Interviewer: The target is an IrrE N-terminal-like domain-containing protein from Brachymonas.

Its sequence is: MLADLRAAGFPEPEIQAVRNTPPMWEQLTRFYAQGGRVQAIPAAFSAANGHPSAISFYVPEDPAQRTHSRYSSLAHELGHALFYPEQWNAMDSFGSAEAYARSREMGEAHAWLNQYTLCLEKVGGRSEL

The starting minibinder is: MTKEEKFKEIYKKLTEKIDDALDELEKAIEKGDKEGVKKNIEKFYKYLEELREFYKEFYKVMR

Predicted starting complex, target first:
Amino acid sequence: MLADLRAAGFPEPEIQAVRNTPPMWEQLTRFYAQGGRVQAIPAAFSAANGHPSAISFYVPEDPAQRTHSRYSSLAHELGHALFYPEQWNAMDSFGSAEAYARSREMGEAHAWLNQYTLCLEKVGGRSEL
Amino acid sequence: MTKEEKFKEIYKKLTEKIDDALDELEKAIEKGDKEGVKKNIEKFYKYLEELREFYKEFYKVMR
Repeated sequence: MLADLRAAGFPEPEIQAVRNTPPMWEQLTRFYAQGGRVQAIPAAFSAANGHPSAISFYVPEDPAQRTHSRYSSLAHELGHALFYPEQWNAMDSFGSAEAYARSREMGEAHAWLNQYTLCLEKVGGRSEL
Repeated sequence: MTKEEKFKEIYKKLTEKIDDALDELEKAIEKGDKEGVKKNIEKFYKYLEELREFYKEFYKVMR
């Protein structure tokens, strides 16, 4: 797991945040146990994307071109993979445009909630947030 | 430009806005900035509505 994070361009402080935030470490472990992997993708693709079996990060040739937290993005993509994997069902499995769009919206909501939660846990939790 | 390329461009622009809002949210959480959190949540809901309309159109065209 840690070697894959390094290969995906995680800075060492963010790798330590993953290790030292128990809910994040547990989710990453669960993702790997179900056959998931964190991986690097070619420069021509987006900064991060999720799939039931792969969370992929773009690693720019120039490190100064990295624009988003990898910890935060990992938390987002784990939300997709662990809590609403049905967003990856084939498009023709949905009976309407509305059903398809609602499934995608639900997936983003799970991803956002997980990201919010794990970013909060990273800083020790703040009940007023 | 193909239909697929047009949808990819729209999706990329929208997801970049969402990603930017989520980075701002993380920073607001780290600072304990309650108003920053509220503003970013509102942005995320707005962009989710745009994303919902995108997926409806994508389904109708690309199904």

All structures and effects on binding described here come from computation, not experiment.

The first step mutates the binder with E26D and K60R. What happens?

Designer: Predicted binding is about the same, so the start remains the running best. The shorter Asp26 keeps the salt bridge to target Lys122, while its hydrogen bond moves from target Ser69 to Ser72. Arg60 still rests against target Ala97 and adds a salt bridge to Glu98, with no net benefit from the pair.

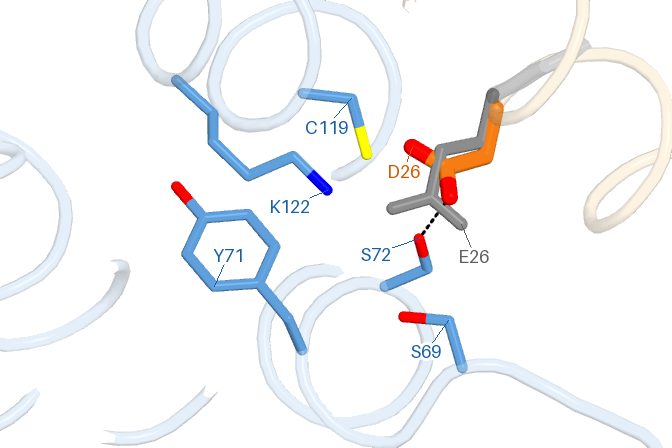
E26D, with the old side chain in gray, the new one in orange, and target residues including Ser69, Ser72 and Lys122 in blue. Throughout, dashed lines are the polar contacts of just the one model drawn; a bond that most other predictions lack is treated as absent in the text.

Interviewer: What about E26D together with L22H?

Designer: That is a predicted gain, and both mutations enter the running best. Like the leucine, His22 lies against target His76 and Gln115, but its polar ring also hydrogen-bonds to Gln115. Asp26 gives up the glutamate's links to target Ser69 and Lys122 for hydrogen bonds to Ser72 and Gln115. Giving Gln115 polar partners may be what helps, though neither mutation is tested alone.

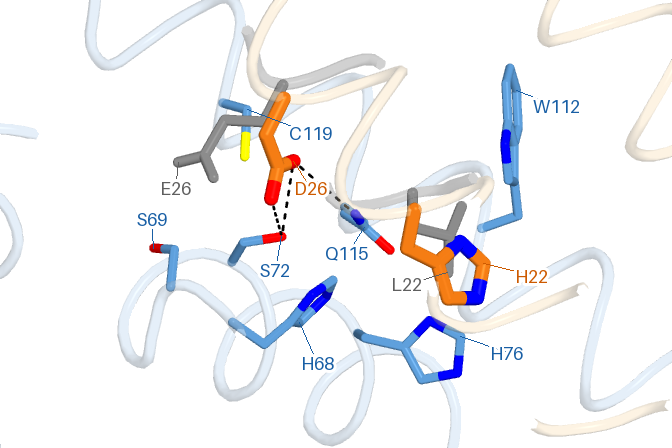
E26D and L22H beside target Ser72, His76 and Gln115.

Interviewer: How do L25Q, D33S and K60F fare?

Designer: They are predicted to destabilize the complex and are dropped. Leu25 touches target Trp112 and Tyr116, whereas Gln25 keeps only Tyr116, and a polar amide may suit that aromatic surface poorly. Ser33 loses a marginal contact with target Leu129, and Phe60 stays on target Ala97. The binder's Asp26 also loses its hydrogen bond to target Gln115.

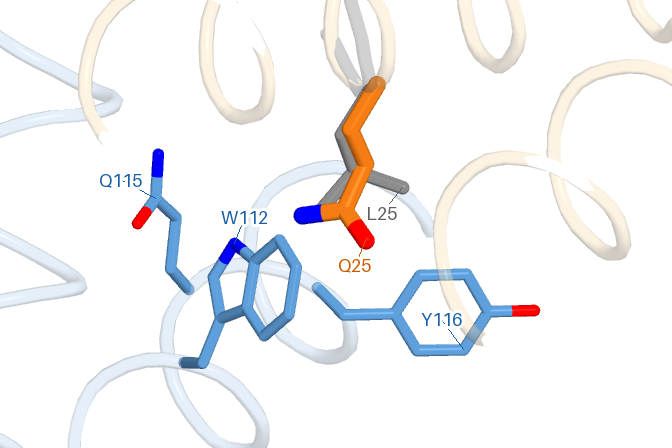
L25Q with target Trp112, Gln115 and Tyr116.

Interviewer: And E30P with M62L?

Designer: A predicted loss, so neither is kept. Glu30 forms a salt bridge with target Lys122 and a backbone hydrogen bond to Arg126, while Pro30 merely grazes target Val123. Proline also tends to disturb helices. Leu62 loses the methionine's faint contact with target Met91, so the blame could be shared.

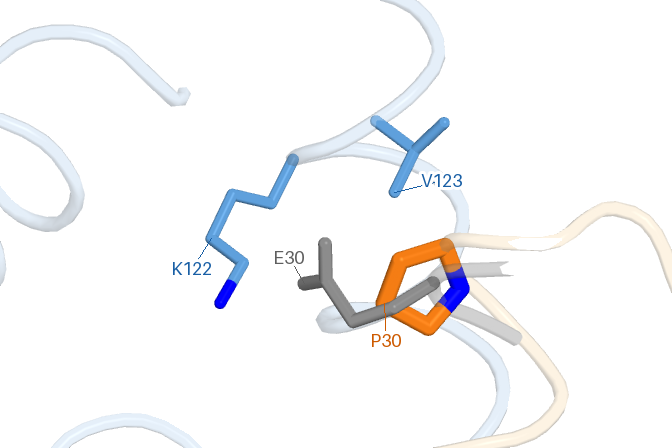
E30P near target Lys122 and Val123.

Interviewer: What does Y55F do alone?

Designer: It leaves predicted binding essentially unchanged and is not adopted here. In the binder's second helix, either ring sits against target Tyr100, Ala101 and Arg104. Removing the hydroxyl costs a hydrogen bond to Arg104, which suggests that this bond adds little.

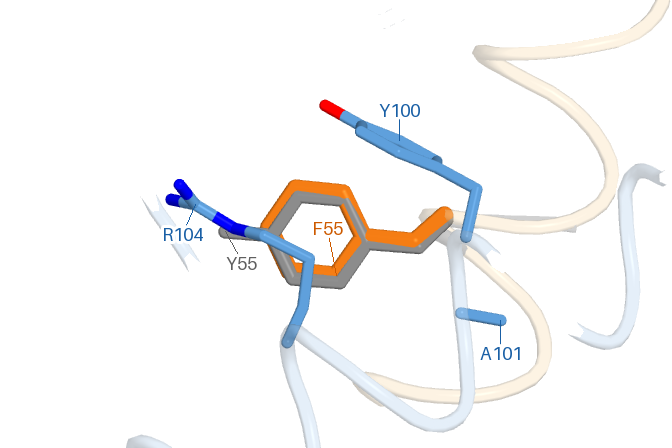
Y55F against target Tyr100, Ala101 and Arg104.

Interviewer: What comes of G32S?

Designer: No appreciable change is predicted, and glycine stays. From the loop between the binder's helices, Gly32 brushes target Arg126, Glu128 and Leu129. Serine makes a hydrogen bond to Arg126, but that may only replace bonds otherwise made with water.

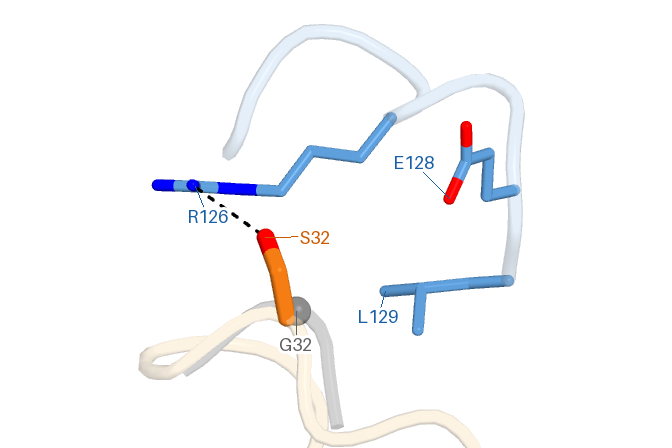
G32S near target Arg126, Glu128 and Leu129.

Interviewer: Suppose A21I, Y55F and R63A come together.

Designer: The combination is predicted to stabilize the complex and becomes the running best. Ala21 has no stable contact, while the larger Ile21 just reaches target Trp112. Phe55 keeps its ring contacts, Ala63 touches target Met91 as the arginine did, and binder Met62 now settles against Met91 too. Since Y55F alone is neutral, the other mutations probably contribute, perhaps through extra nonpolar contact, but their shares cannot be separated.

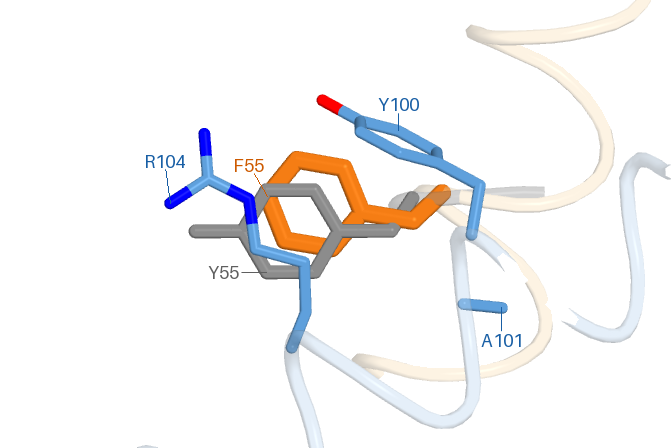
Y55F beside target Tyr100, Ala101 and Arg104.

Interviewer: Where do I29M, R52E and Y59Q lead?

Designer: To a large predicted loss, and they are discarded. The variant has no reliable modelled placement, so only the old contacts offer clues. Ile29 fits against target Tyr116, Cys119 and Leu129. Arg52 forms a salt bridge with target Glu105, which a glutamate would be expected to repel. Tyr59 spans target Met91, Ser96, Ala97 and Tyr100, a surface glutamine may cover poorly. Any of these could matter.

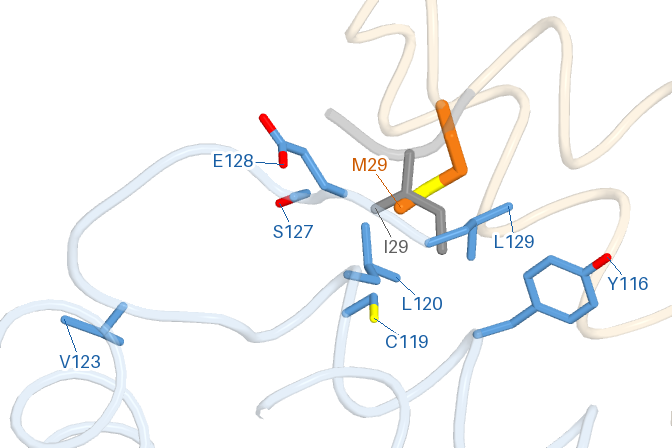
I29M with target Tyr116, Cys119, Leu120 and Leu129.

Interviewer: What is the effect of F44Y?

Designer: It is predicted to destabilize the complex greatly, so Phe44 stays. Both rings contact target Glu108, Ala109 and Trp112, and the tyrosine even adds hydrogen bonds to the backbone of Glu108 and Ala109. The contacts do not explain the result. One possibility is that burying the hydroxyl costs more than those bonds return.

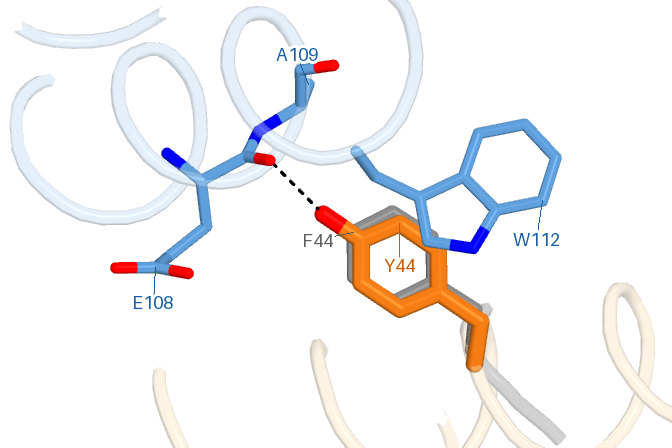
F44Y against target Glu108, Ala109 and Trp112.

Interviewer: How about L51N, F55L and F58L?

Designer: The predicted loss is large, and none is retained. In the running best, Leu51 meets target Glu108, Phe55 covers target Tyr100, Ala101 and Arg104, and Phe58 leans on target Met91. The variant cannot be placed with confidence. Making one side chain polar and shrinking the others plausibly erodes the second helix's nonpolar face.

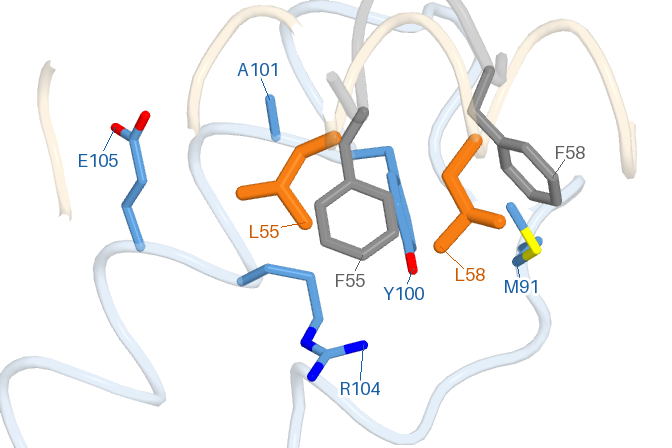
F55L and F58L with target Met91, Tyr100, Ala101 and Arg104.

Interviewer: And L48A by itself?

Designer: That mutation brings a large predicted loss, so the leucine remains. Leu48 lies against target Glu105, midway along the binder's second helix, and with alanine no dependable bound arrangement emerges. Its bulk may fill space at the interface or support the binder's own fold, making it more important than its modest contact suggests.

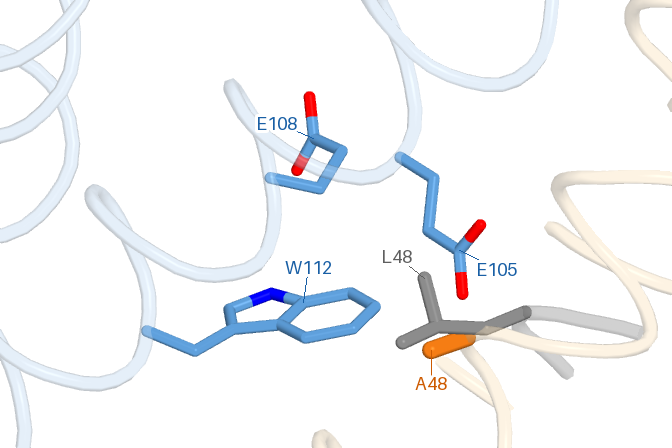
L48A near target Glu105, Glu108 and Trp112.

Interviewer: What happens with V37L?

Designer: It gives a predicted gain and joins the running best. Near the start of the second helix, Val37 reaches only target Tyr116. Leucine, one carbon larger, also reaches target Trp112 and Leu129, so it probably fills this hydrophobic patch more completely. Elsewhere, binder Ile29 gains a backbone hydrogen bond to target Arg126, and binder Tyr59 switches its hydrogen bond from the backbone of target Phe94 to that of Ser96.

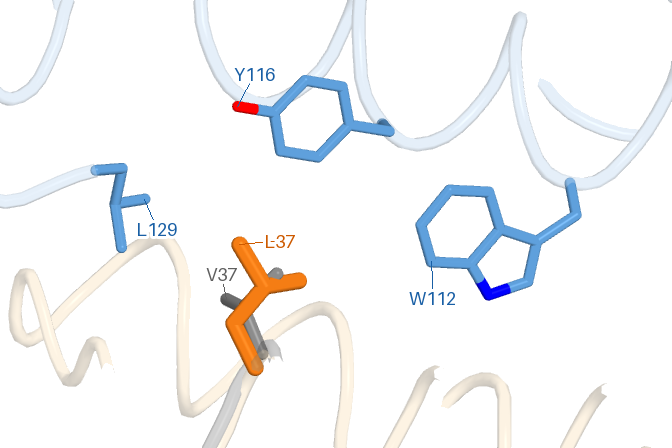
V37L with target Trp112, Tyr116 and Leu129.

Interviewer: How does K34P compare?

Designer: It comes out about level in the prediction and is not carried forward. Lys34 skims target Glu128 and Leu129, while Pro34 sits more firmly against Leu129. Proline is often tolerated at the beginning of a helix, which may be why it does no evident harm here.

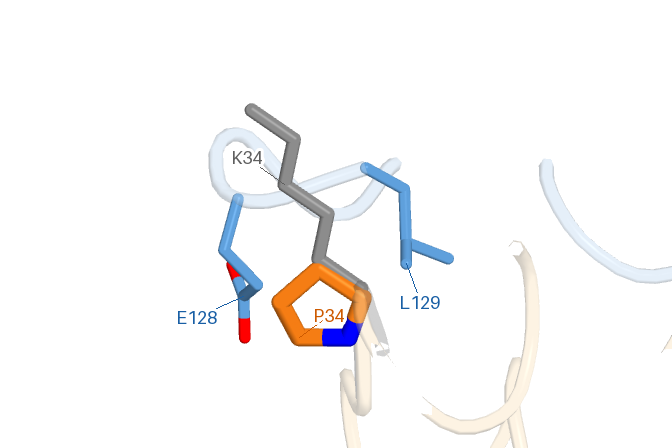
K34P beside target Glu128 and Leu129.

Interviewer: What follows from I18T, F58I and Y59Q?

Designer: A large predicted loss, leaving the running best as it is. Ile18 only grazes target Glu108, but Phe58 and Tyr59 both rest on target Met91, with the tyrosine extending across Ser96, Ala97 and Tyr100. The variant's position is too uncertain to read new contacts. Both steps containing Y59Q fare badly, which casts suspicion on losing that ring without isolating it.

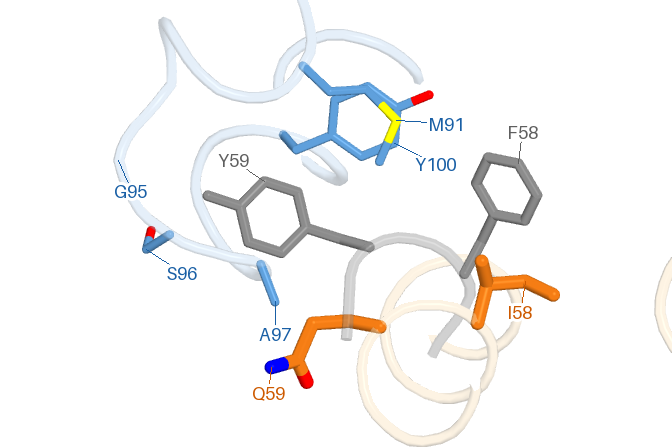
Y59Q and F58I, with the variant laid onto the earlier design's pose, near target Met91, Ser96, Ala97 and Tyr100.

Interviewer: What about I29M, F44Y and K56A?

Designer: They are predicted to destabilize the complex severely and are set aside. The binder shifts: Met29 contacts target Tyr71, Cys119 and Lys122, leaving the isoleucine's partners Tyr116 and Leu120. Tyr44 retains only target Trp112, and Ala56 scarcely reaches target Ala97 and Ala101, where the lysine rested. Binder His22 also loses its hydrogen bonds to target His76 and Gln115. F44Y is already damaging alone, so this says little about the other two.

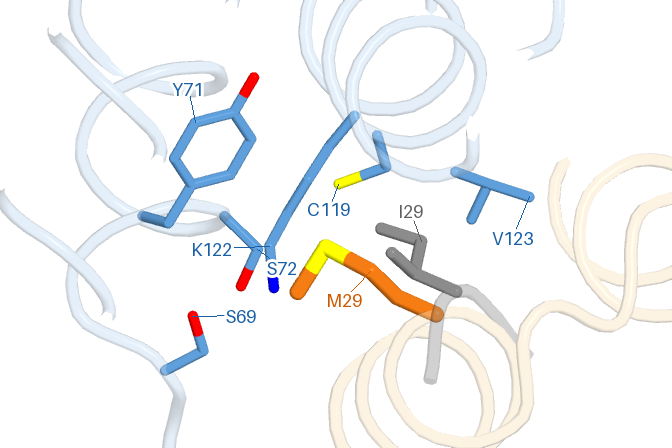
I29M, with the old binder laid onto the new pose, near target Tyr71, Cys119 and Lys122.

Interviewer: And the combination of D23H, D33V and F55V?

Designer: It produces a large predicted loss and is not kept. His23 stays against target His68, but hydrogen-bonds to the Thr67 backbone instead of His68. Position 33 remains marginal, and binder Glu30 loses its salt bridge to target Lys122. Val55 has the same target neighbours as the phenylalanine, though a small, branched side chain probably covers them less well and suits a helix less. No single cause is established.

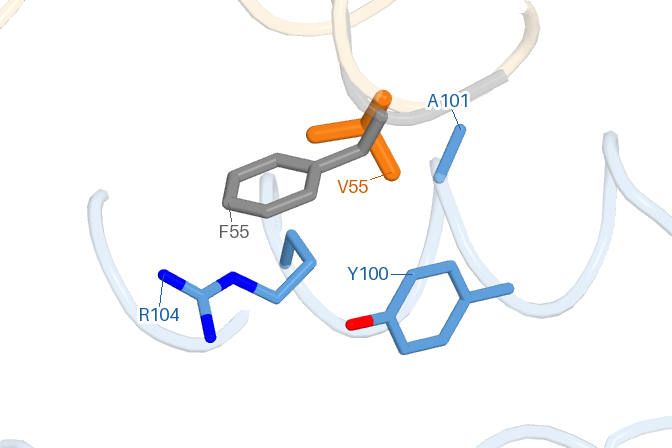
F55V against target Tyr100, Ala101 and Arg104.

Interviewer: What does L25F do?

Designer: It is predicted to destabilize the complex substantially, so Leu25 stays. The ring keeps target Gln115 and Tyr116 but exchanges Trp112 for Cys119, and binder His22 and Asp26 both lose hydrogen bonds to Gln115. Glutamine at this position also loses Trp112, so the site seems to need leucine's shape as well as its nonpolar character.

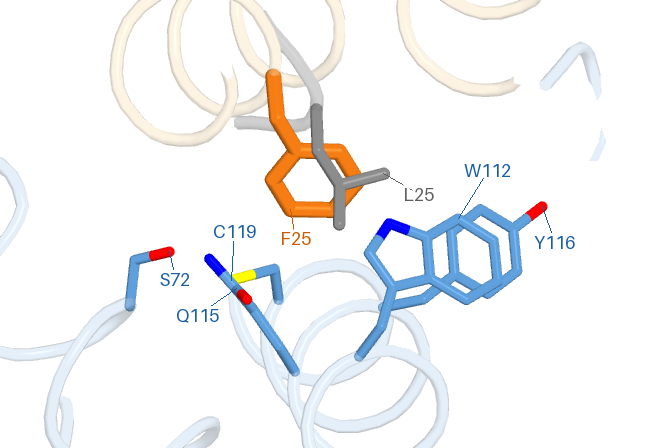
L25F with target Trp112, Gln115, Tyr116 and Cys119.

Interviewer: And if L25F is paired with L48A?

Designer: The result is a large predicted loss, and both are rejected. The original leucines touch target Trp112, Gln115 and Tyr116 from position 25 and target Glu105 from position 48. Without them, no trustworthy placement is found. Each mutation is harmful separately, and nothing suggests that one compensates for the other.

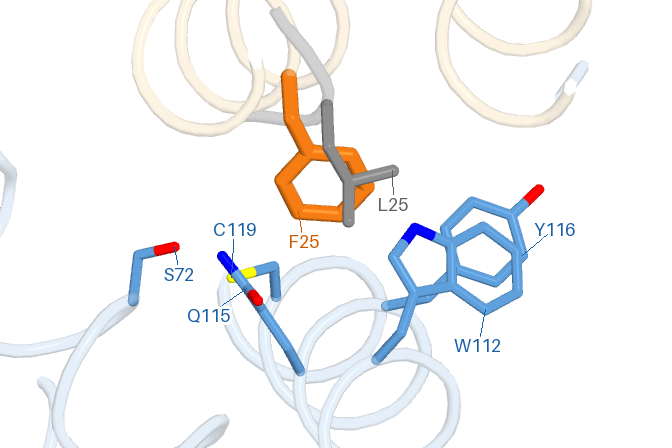
L25F near target Ser72, Trp112, Gln115 and Tyr116.

Interviewer: Which design is best overall?

Designer: The one carrying A21I, L22H, E26D, V37L, Y55F and R63A. It shows a large predicted gain over the start, and its interface is modelled with confidence.

Its sequence is: MTKEEKFKEIYKKLTEKIDDIHDELDKAIEKGDKEGLKKNIEKFYKYLEELREFFKEFYKVMA

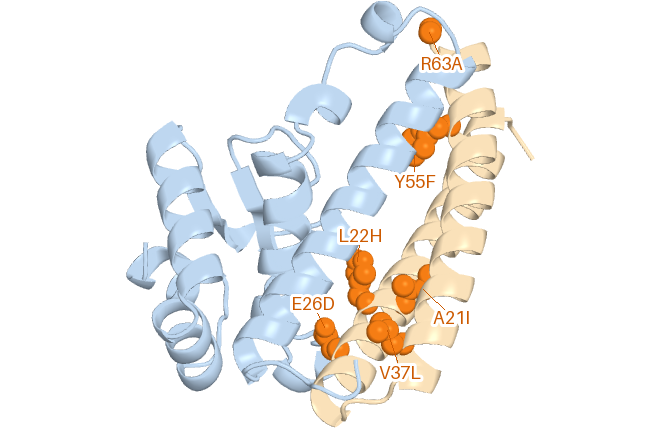
The whole final complex, with the target in pale blue, the binder in pale orange and side chains that differ from the start as orange spheres.

Interviewer: What does this target want from a binder?

Designer: The predictions favor well-fitted nonpolar side chains around target Trp112 and Tyr116: leucine at binder positions 25 and 37, isoleucine at 29 and phenylalanine at 44. Beside these, they favor the polar pair His22 and Asp26, which together hydrogen-bond to target Ser72, His76 and Gln115.

Along the second helix, they favor Leu48 and an aromatic ring at 55, with or without a hydroxyl. Combined mutations give less direct support for keeping Leu51, the rings of Phe58 and Tyr59 at target Met91, and the salt bridges from Glu30 and Arg52 to target Lys122 and Glu105.

They disfavor a hydroxyl at 44, phenylalanine at 25 and alanine at 48, and more tentatively glutamine at 25, proline at 30 and smaller replacements for the rings at 55, 58 and 59. An added hydrogen bond or salt bridge does not guarantee a predicted gain, so preserving the nonpolar fit appears to come first.